User: The target is shikimate kinase from Ignavibacteriota.

Target sequence: MNRNELLFLTGFMGTGKTTLGRVIANCLGWDFYDIDREIEKDSGCSVSKIVIENGEKYFRELEKTKLIELCQKKNAVISLGGGSLIDLSNRKLCKSHGLIIYLKQNCR

Starting minibinder: NSLIIEIEDSKSNRKEFEIEPGKTKLLEYKVSEGLVLTMLVRADSKGSKVEARVLAARLERDGKEIPSKNAQ

The two are predicted to dock like this:
Amino acid sequence: MNRNELLFLTGFMGTGKTTLGRVIANCLGWDFYDIDREIEKDSGCSVSKIVIENGEKYFRELEKTKLIELCQKKNAVISLGGGSLIDLSNRKLCKSHGLIIYLKQNCR
Amino acid sequence: NSLIIEIEDSKSNRKEFEIEPGKTKLLEYKVSEGLVLTMLVRADSKGSKVEARVLAARLERDGKEIPSKNAQ
Repeated sequence: MNRNELLFLTGFMGTGKTTLGRVIANCLGWDFYDIDREIEKDSGCSVSKIVIENGEKYFRELEKTKLIELCQKKNAVISLGGGSLIDLSNRKLCKSHGLIIYLKQNCR
Repeated sequence: NSLIIEIEDSKSNRKEFEIEPGKTKLLEYKVSEGLVLTMLVRADSKGSKVEARVLAARLERDGKEIPSKNAQ
């Protein structure tokens, strides 16, 4: 049985998701990873450039590969990119390794 | 606008927590495997938007806090 030692952070419009994820990780004493930054580190270029030069389908393949890798981490908060959970296999993978925390705003 | 935090677990159970602007709420989410996530969250107002500020977070398994890497 897998231990739930991962928290996945997604949702929320704009820029607060990465900042909030880092705060949660600090509170827990855990590592923090941002999937887009991990992809950029491996690729040597920005996600925008990857998508422009190779297409969104190619980027989604890199994203799936990186998500599988990050799911092997322990005691970590992982900030997901925009659209990461549209692919149902990605969502299932995250749920099998931890809790997914969605940030939303209730407009009235 | 209210801040909504939704937590989803491995069995697709979901729970929403609503925090009105300017309020602080203690959120507790329990999973059947003995895992409990607790967060103290304040909803900070920024014009028509609300931002989440986490003041404290704790994760326990079977009643014991999961150790930080710095505590090992």

All structures and outcomes here are model predictions, untested by experiment.

What happens with N1S, S12G, V50K and L59F?

Advisor: Predicted affinity is essentially unchanged, and the starting design remains the parent. Binder positions 1 and 12 give up hydrogen bonds to the target's Arg108 and Lys95, while Lys50 trades one to Gln105 for side-chain contact. The larger Phe59 reaches target Leu28 as well as Trp30, which may compensate.

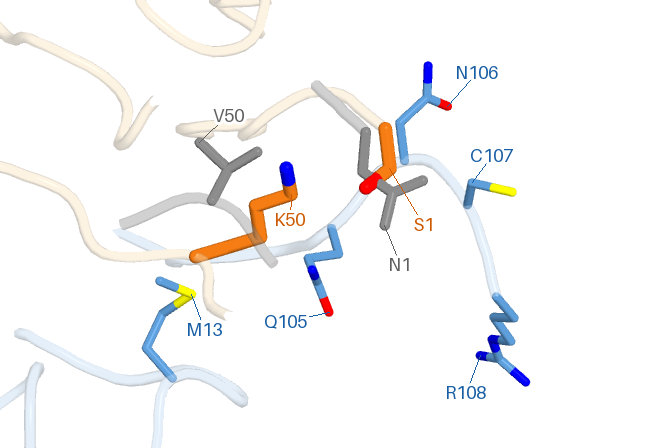
N1S and V50K near target Gln105, Asn106 and Arg108, with old side chains gray, new ones orange and target residues blue. Throughout, dashed lines are the polar contacts of just the one model drawn; only those that persist from model to model count as bonds in the text.

User: What about S2H, I4K, E8L and L59Y?

Advisor: The predicted loss is large. In the binder's first strand, Leu8 keeps its backbone bond to target Ile100 but cannot replace glutamate's salt bridges with Arg91 and Lys95 or its hydrogen bond to Tyr102. Binder Lys4 also puts positive charge beside target Lys104, and Tyr59 leaves target Trp30. Poorer charge matching is a plausible cause.

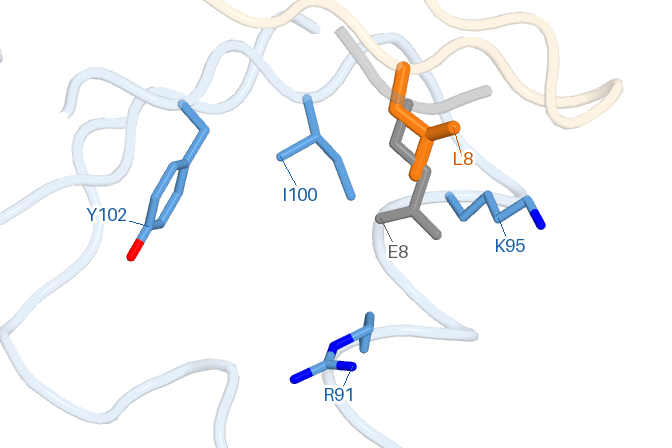
E8L with target Arg91, Lys95, Ile100 and Tyr102.

User: And L35Q, K49T and A57Y?

Advisor: The modelled interface deteriorates. Polar Gln35 loses leucine's hydrophobic contact with target Leu99. The binder repositions, with Thr49 bonding to target Thr15 and bulky Tyr57 reaching target Trp30, but the salt bridge from binder Glu16 to target Lys104 disappears. No single replacement clearly accounts for the result.

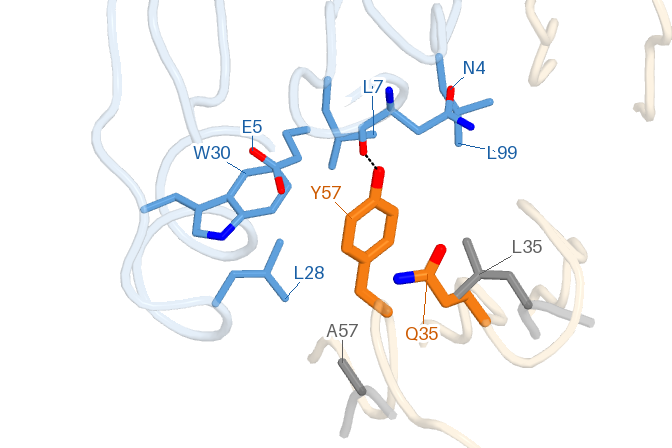
A57Y and L35Q with target Leu28, Trp30 and Leu99, the old binder overlaid on the new pose.

User: How does a candidate with I4V, I5V, E8M and R61E fare?

Advisor: It is expected to reduce affinity sharply. The binder's first strand slips along the target's: position 4 pairs with Asn106 instead of Lys104, and position 8 with Tyr102 instead of Ile100. Uncharged Met8 forms no salt bridges, suggesting that glutamate helps hold this alignment. Binder Val5 and Glu61 also lose their predecessors' contacts with target Leu103 and Arg3.

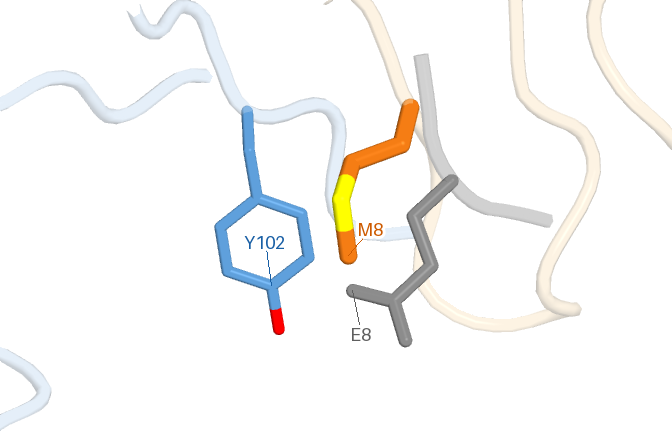
E8M beside target Tyr102, with the old binder overlaid on the new pose.

User: What do N1M, V31G, L37V and K69Q do?

Advisor: They bring a predicted loss. Binder Met1 lacks asparagine's hydrogen bond to target Arg108, and the shorter Val37 touches target Ile24 instead of Leu7 and Leu99. In the binder's sixth strand, Gln69 bonds to target Asn75 but loses the links to Gly29 and Asp31. The first strand slips again, although Glu8 is still present.

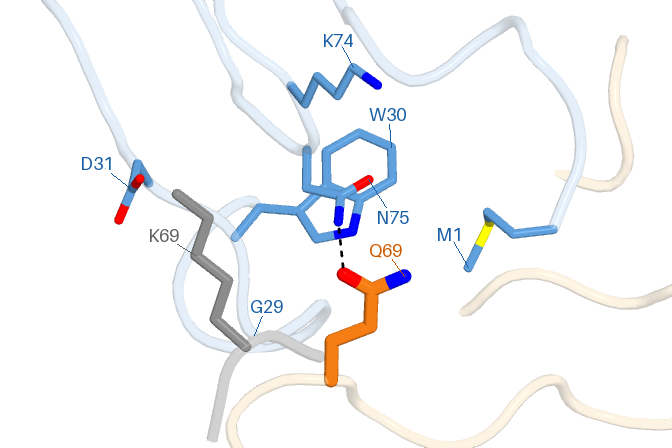
K69Q near target Gly29, Asp31 and Asn75.

User: Suppose the replacements are R14I, R58I and K69P.

Advisor: Affinity is expected to fall. Binder Ile14 removes a positive charge near target Arg91, seemingly helpful, but neither new isoleucine engages the target. Binder Pro69 has no charge or backbone NH, and both the Asp31 salt bridge and the Gly29 backbone bond to the target vanish as the binder moves.

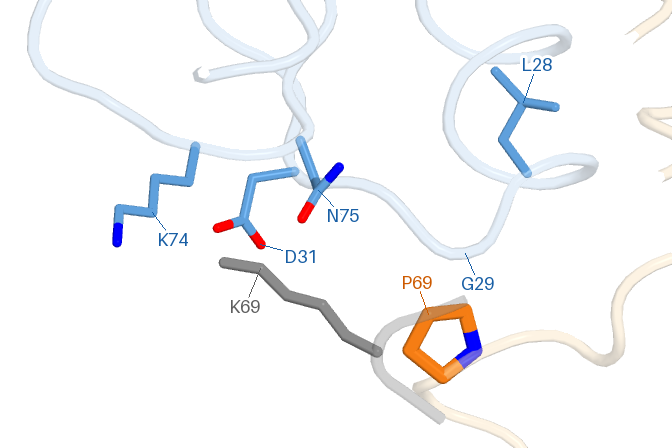
K69P near target Gly29, Asp31 and Asn75.

User: What about I5T, E6R, E8M and S48T?

Advisor: The predicted loss is severe, and the binder cannot be placed reliably. In the parent, Glu6 and Glu8 pair with the target's Lys104, Arg91 and Lys95, while Ile5 rests against target Leu103. Reversing one charge, removing the other and making position 5 polar probably undermines that strand.

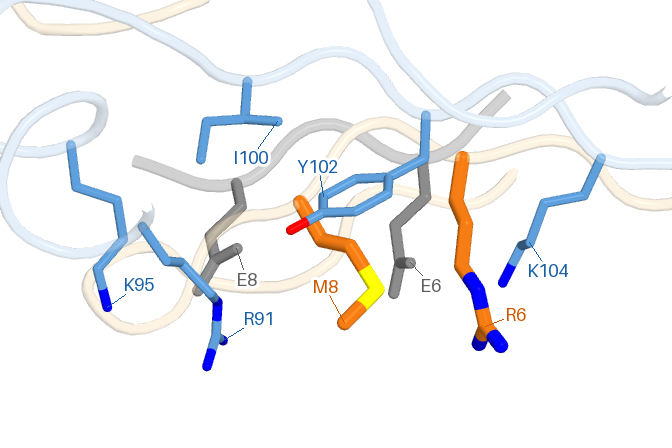
E8M and E6R overlaid on the parent's pose, near target Arg91, Lys95, Tyr102 and Lys104.

User: And D9E, A57M, S68G and K69E?

Advisor: These also give a large predicted loss, with no dependable binding arrangement. Judging from the parent, binder Glu69 would face the like-charged target Asp31, and Met57 might crowd target Leu28, where alanine fits. Both explanations are tentative.

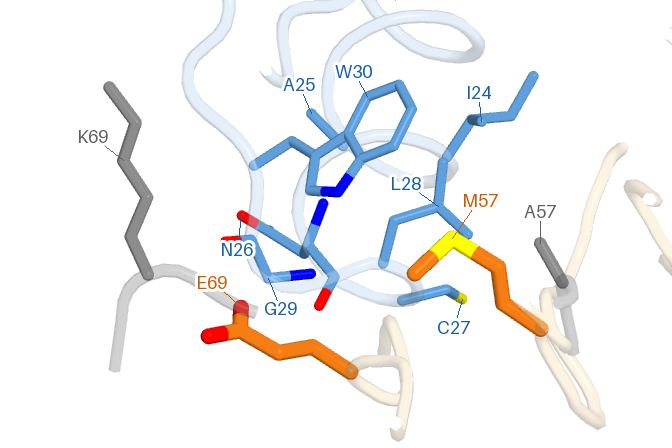
K69E and A57M overlaid on the parent's pose, near target Leu28, Gly29 and Trp30.

User: What follows from I5R, E33T, E51R and A56V?

Advisor: The modelled interface deteriorates, and the binder docks differently. Its Ile5 lies against target Leu103 in the parent, whereas Arg5 finds no lasting partner, perhaps because charge suits that hydrophobic spot poorly. The other positions contribute little contact before or after.

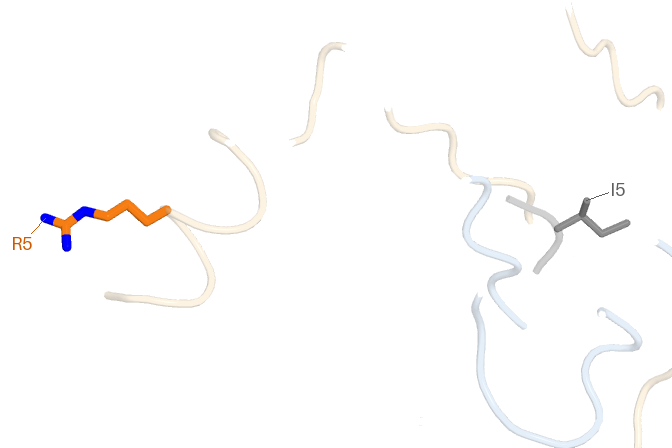
I5R with the old binder overlaid on the new pose and no target residue near enough to draw.

User: How about I5Y, R61Q and P67L?

Advisor: They are expected to reduce affinity substantially. Binder Tyr5 still touches target Leu103, Gln61 leaves target Arg3, and Leu67 picks up target Cys27. The binder moves, losing its Glu16 salt bridge and the contacts of Leu35 and Leu37 with target Leu99. The ring may fit less well than isoleucine, but the contacts do not explain so large a drop.

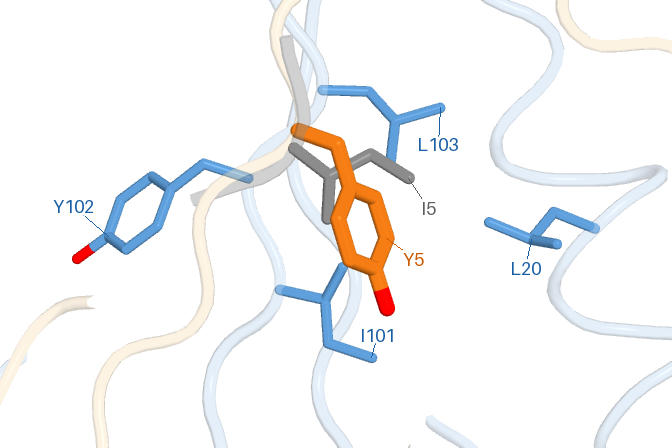
I5Y among target Leu20, Ile101 and Leu103.

User: What is the effect of R14K, L35W, S48H and A52M?

Advisor: A predicted loss. Binder Lys14 keeps a positive charge near target Arg91, and Met52 extends from target Leu20 to Leu103. Binder Trp35 moves from target Leu99 to Trp30, while binder Leu59 loses that same Trp30. The added bulk may displace existing contacts.

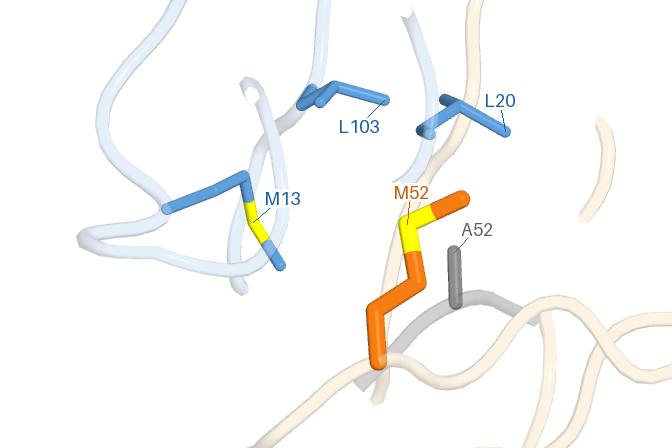
A52M near target Met13, Leu20 and Leu103.

User: And S2T, Y29F, V54A and K69G?

Advisor: This candidate is expected to enhance affinity and becomes the parent. Binder Thr2 keeps the backbone bond to target Asn106, and Phe29, without tyrosine's hydroxyl, contacts hydrophobic target Ile101 as well as Leu99. Against the target helix, Ala54 retains Val23 but releases Leu20 and Ile24, while Gly69 bonds to the backbone of Cys27 instead of Gly29. Smaller side chains may let the binder settle differently. The target's Asp31 loses its salt bridge, so that pairing appears dispensable.

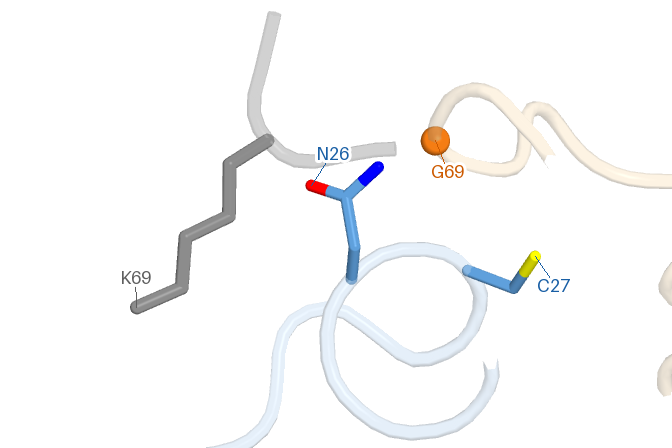
K69G near target Asn26 and Cys27, with the old binder overlaid on the new pose.

User: What do T2S, L3D and V50A do to this parent?

Advisor: The modelled interface deteriorates badly. Binder positions 2 and 50 lose their hydrogen bonds to target Asn106 and Gln105, and Ile4 unpairs from target Lys104. Serine makes its backbone bond in the starting design, so it is unlikely to be the whole cause. Asp3 and Ala50, both weaker strand formers than their predecessors, may loosen this end.

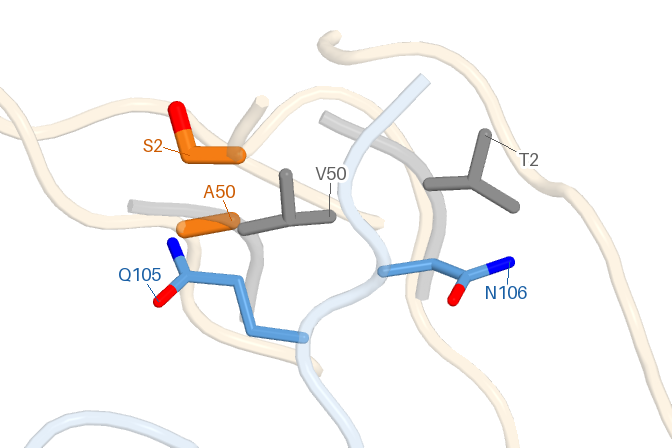
V50A and T2S beside target Gln105 and Asn106.

User: What about S12E, K49E, E51K and A52D?

Advisor: Predicted affinity drops steeply, although binder Glu12 gains a salt bridge with target Lys95. The binder's fifth strand comes away from a target loop: Lys51 loses contact with Thr15 and Gly16, and Asp52 loses the backbone bond to Thr15. Position 52 may have little room for a charged side chain.

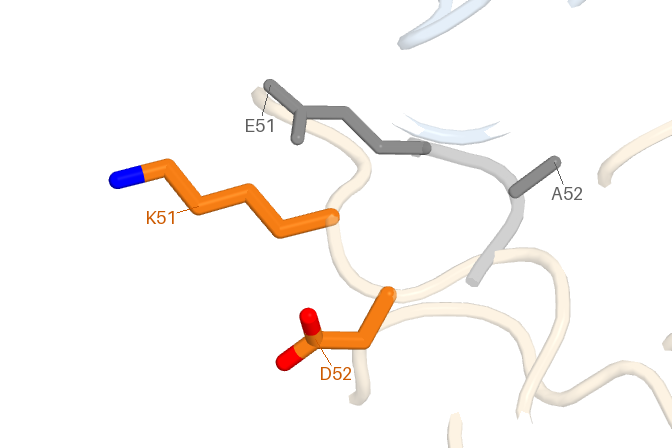
A52D and E51K with the old binder overlaid on the new pose and no target residue near enough to draw.

User: And E6P, I7V and F29E?

Advisor: They give a large predicted loss. Binder Pro6 retains backbone bonding to target Tyr102 but cannot form glutamate's salt bridge with Lys104. Binder Val7 preserves the contacts with target Leu99 and Ile101, whereas Glu29 largely abandons them. Both the lost charge pair and a carboxylate near this hydrophobic patch could contribute.

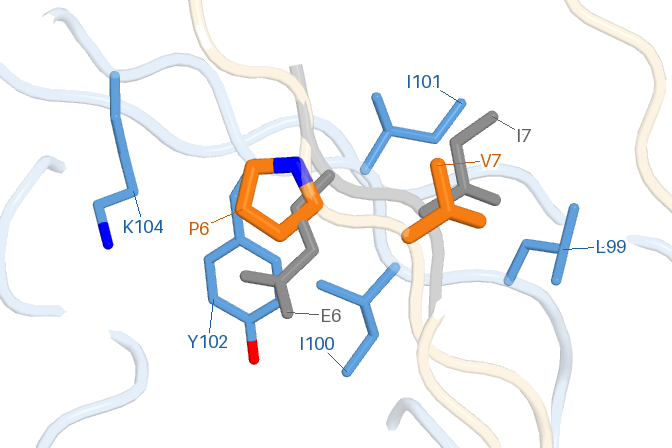
E6P and I7V along target Leu99, Ile101, Tyr102 and Lys104.

User: How do V31S, K49N and P67A fare?

Advisor: The modelled interface improves, and this becomes the parent. Binder Asn49 hydrogen-bonds to target Gln105 and touches Gly14, where lysine offers little. Binder Ala67 gains contact with target Leu28, while Ser31 gives up Leu28 and Trp30. The salt bridge between binder Glu16 and target Lys104 also returns. The gain may be shared among these changes.

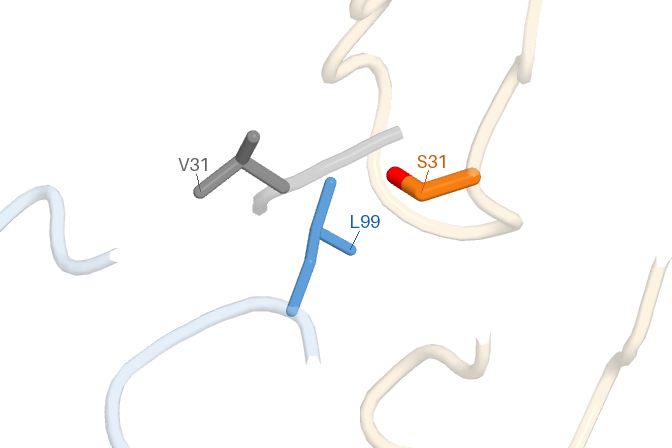
V31S near target Leu99, with the old binder overlaid on the new pose.

User: What happens with E6P, S10P, L37V and A57G?

Advisor: Affinity is expected to fall greatly, and no trustworthy placement emerges. Binder Pro6 again removes the charge facing target Lys104. Shortening binder Leu37 and Ala57 would also thin the packing against target Leu7, Leu99 and Leu28, though these explanations rest on the parent's structure.

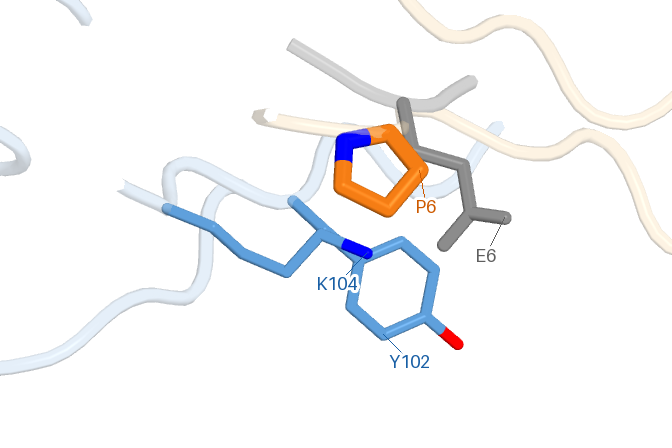
E6P overlaid on the parent's pose, beside target Tyr102 and Lys104.

User: And I4W, S12E, R14K and V50Y?

Advisor: The result is a predicted loss. Binder Trp4 stays paired with target Lys104 but loses Asn106, and Tyr50 touches target Gln105 without valine's backbone hydrogen bond. Binder Asn1 also loses its bond to Gln105. The large rings may disturb this corner more than Glu12's salt bridge with target Lys95 can offset.

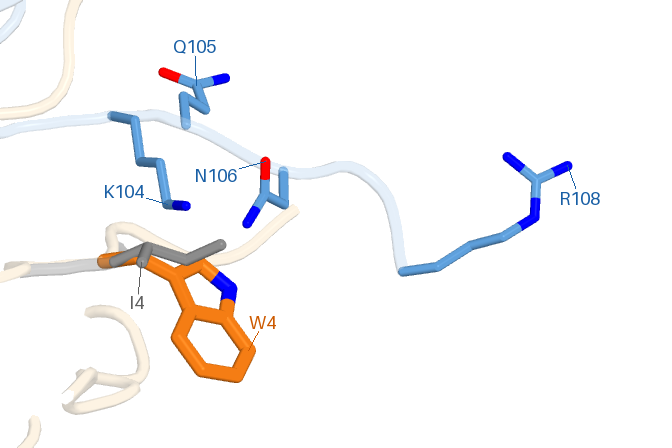
I4W near target Lys104, Gln105 and Asn106.

User: Which design is best overall, and what does this target want?

Advisor: The best carries S2T, Y29F, V31S, K49N, V54A, P67A and K69G. Its interface is confidently modelled, with a large predicted gain over the start.

Final sequence: NTLIIEIEDSKSNRKEFEIEPGKTKLLEFKSSEGLVLTMLVRADSKGSNVEARALAARLERDGKEIASGNAQ

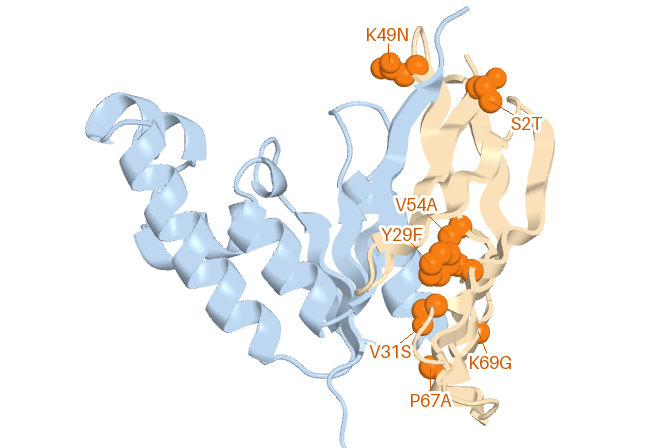
The final complex, with the target pale blue, the binder pale orange and side chains changed from the start shown as orange spheres.

The predictions favor a binder strand whose positions 2, 4, 6 and 8 pair with the backbone of target Asn106, Lys104, Tyr102 and Ile100. Glutamates at 6 and 8 complement the target's Lys104, Arg91 and Lys95, with support from binder Glu16. Hydrophobic binder residues Ile7, Phe29, Leu35, Leu37 and Met39 cover the patch around target Leu99 and Ile101.

Small residues at binder positions 52, 54, 57, 67 and 69 suit the target surface from Thr15 to Leu28, while binder Asn1, Asn49 and Val50 hydrogen-bond to target Gln105.

The predictions argue against replacing Glu6 or Glu8, putting proline in the first strand, exchanging isoleucine at 4 or 5, adding charge at 29, or enlarging 52 and 57. Because every candidate combines several replacements, these preferences are inferences from the overall pattern.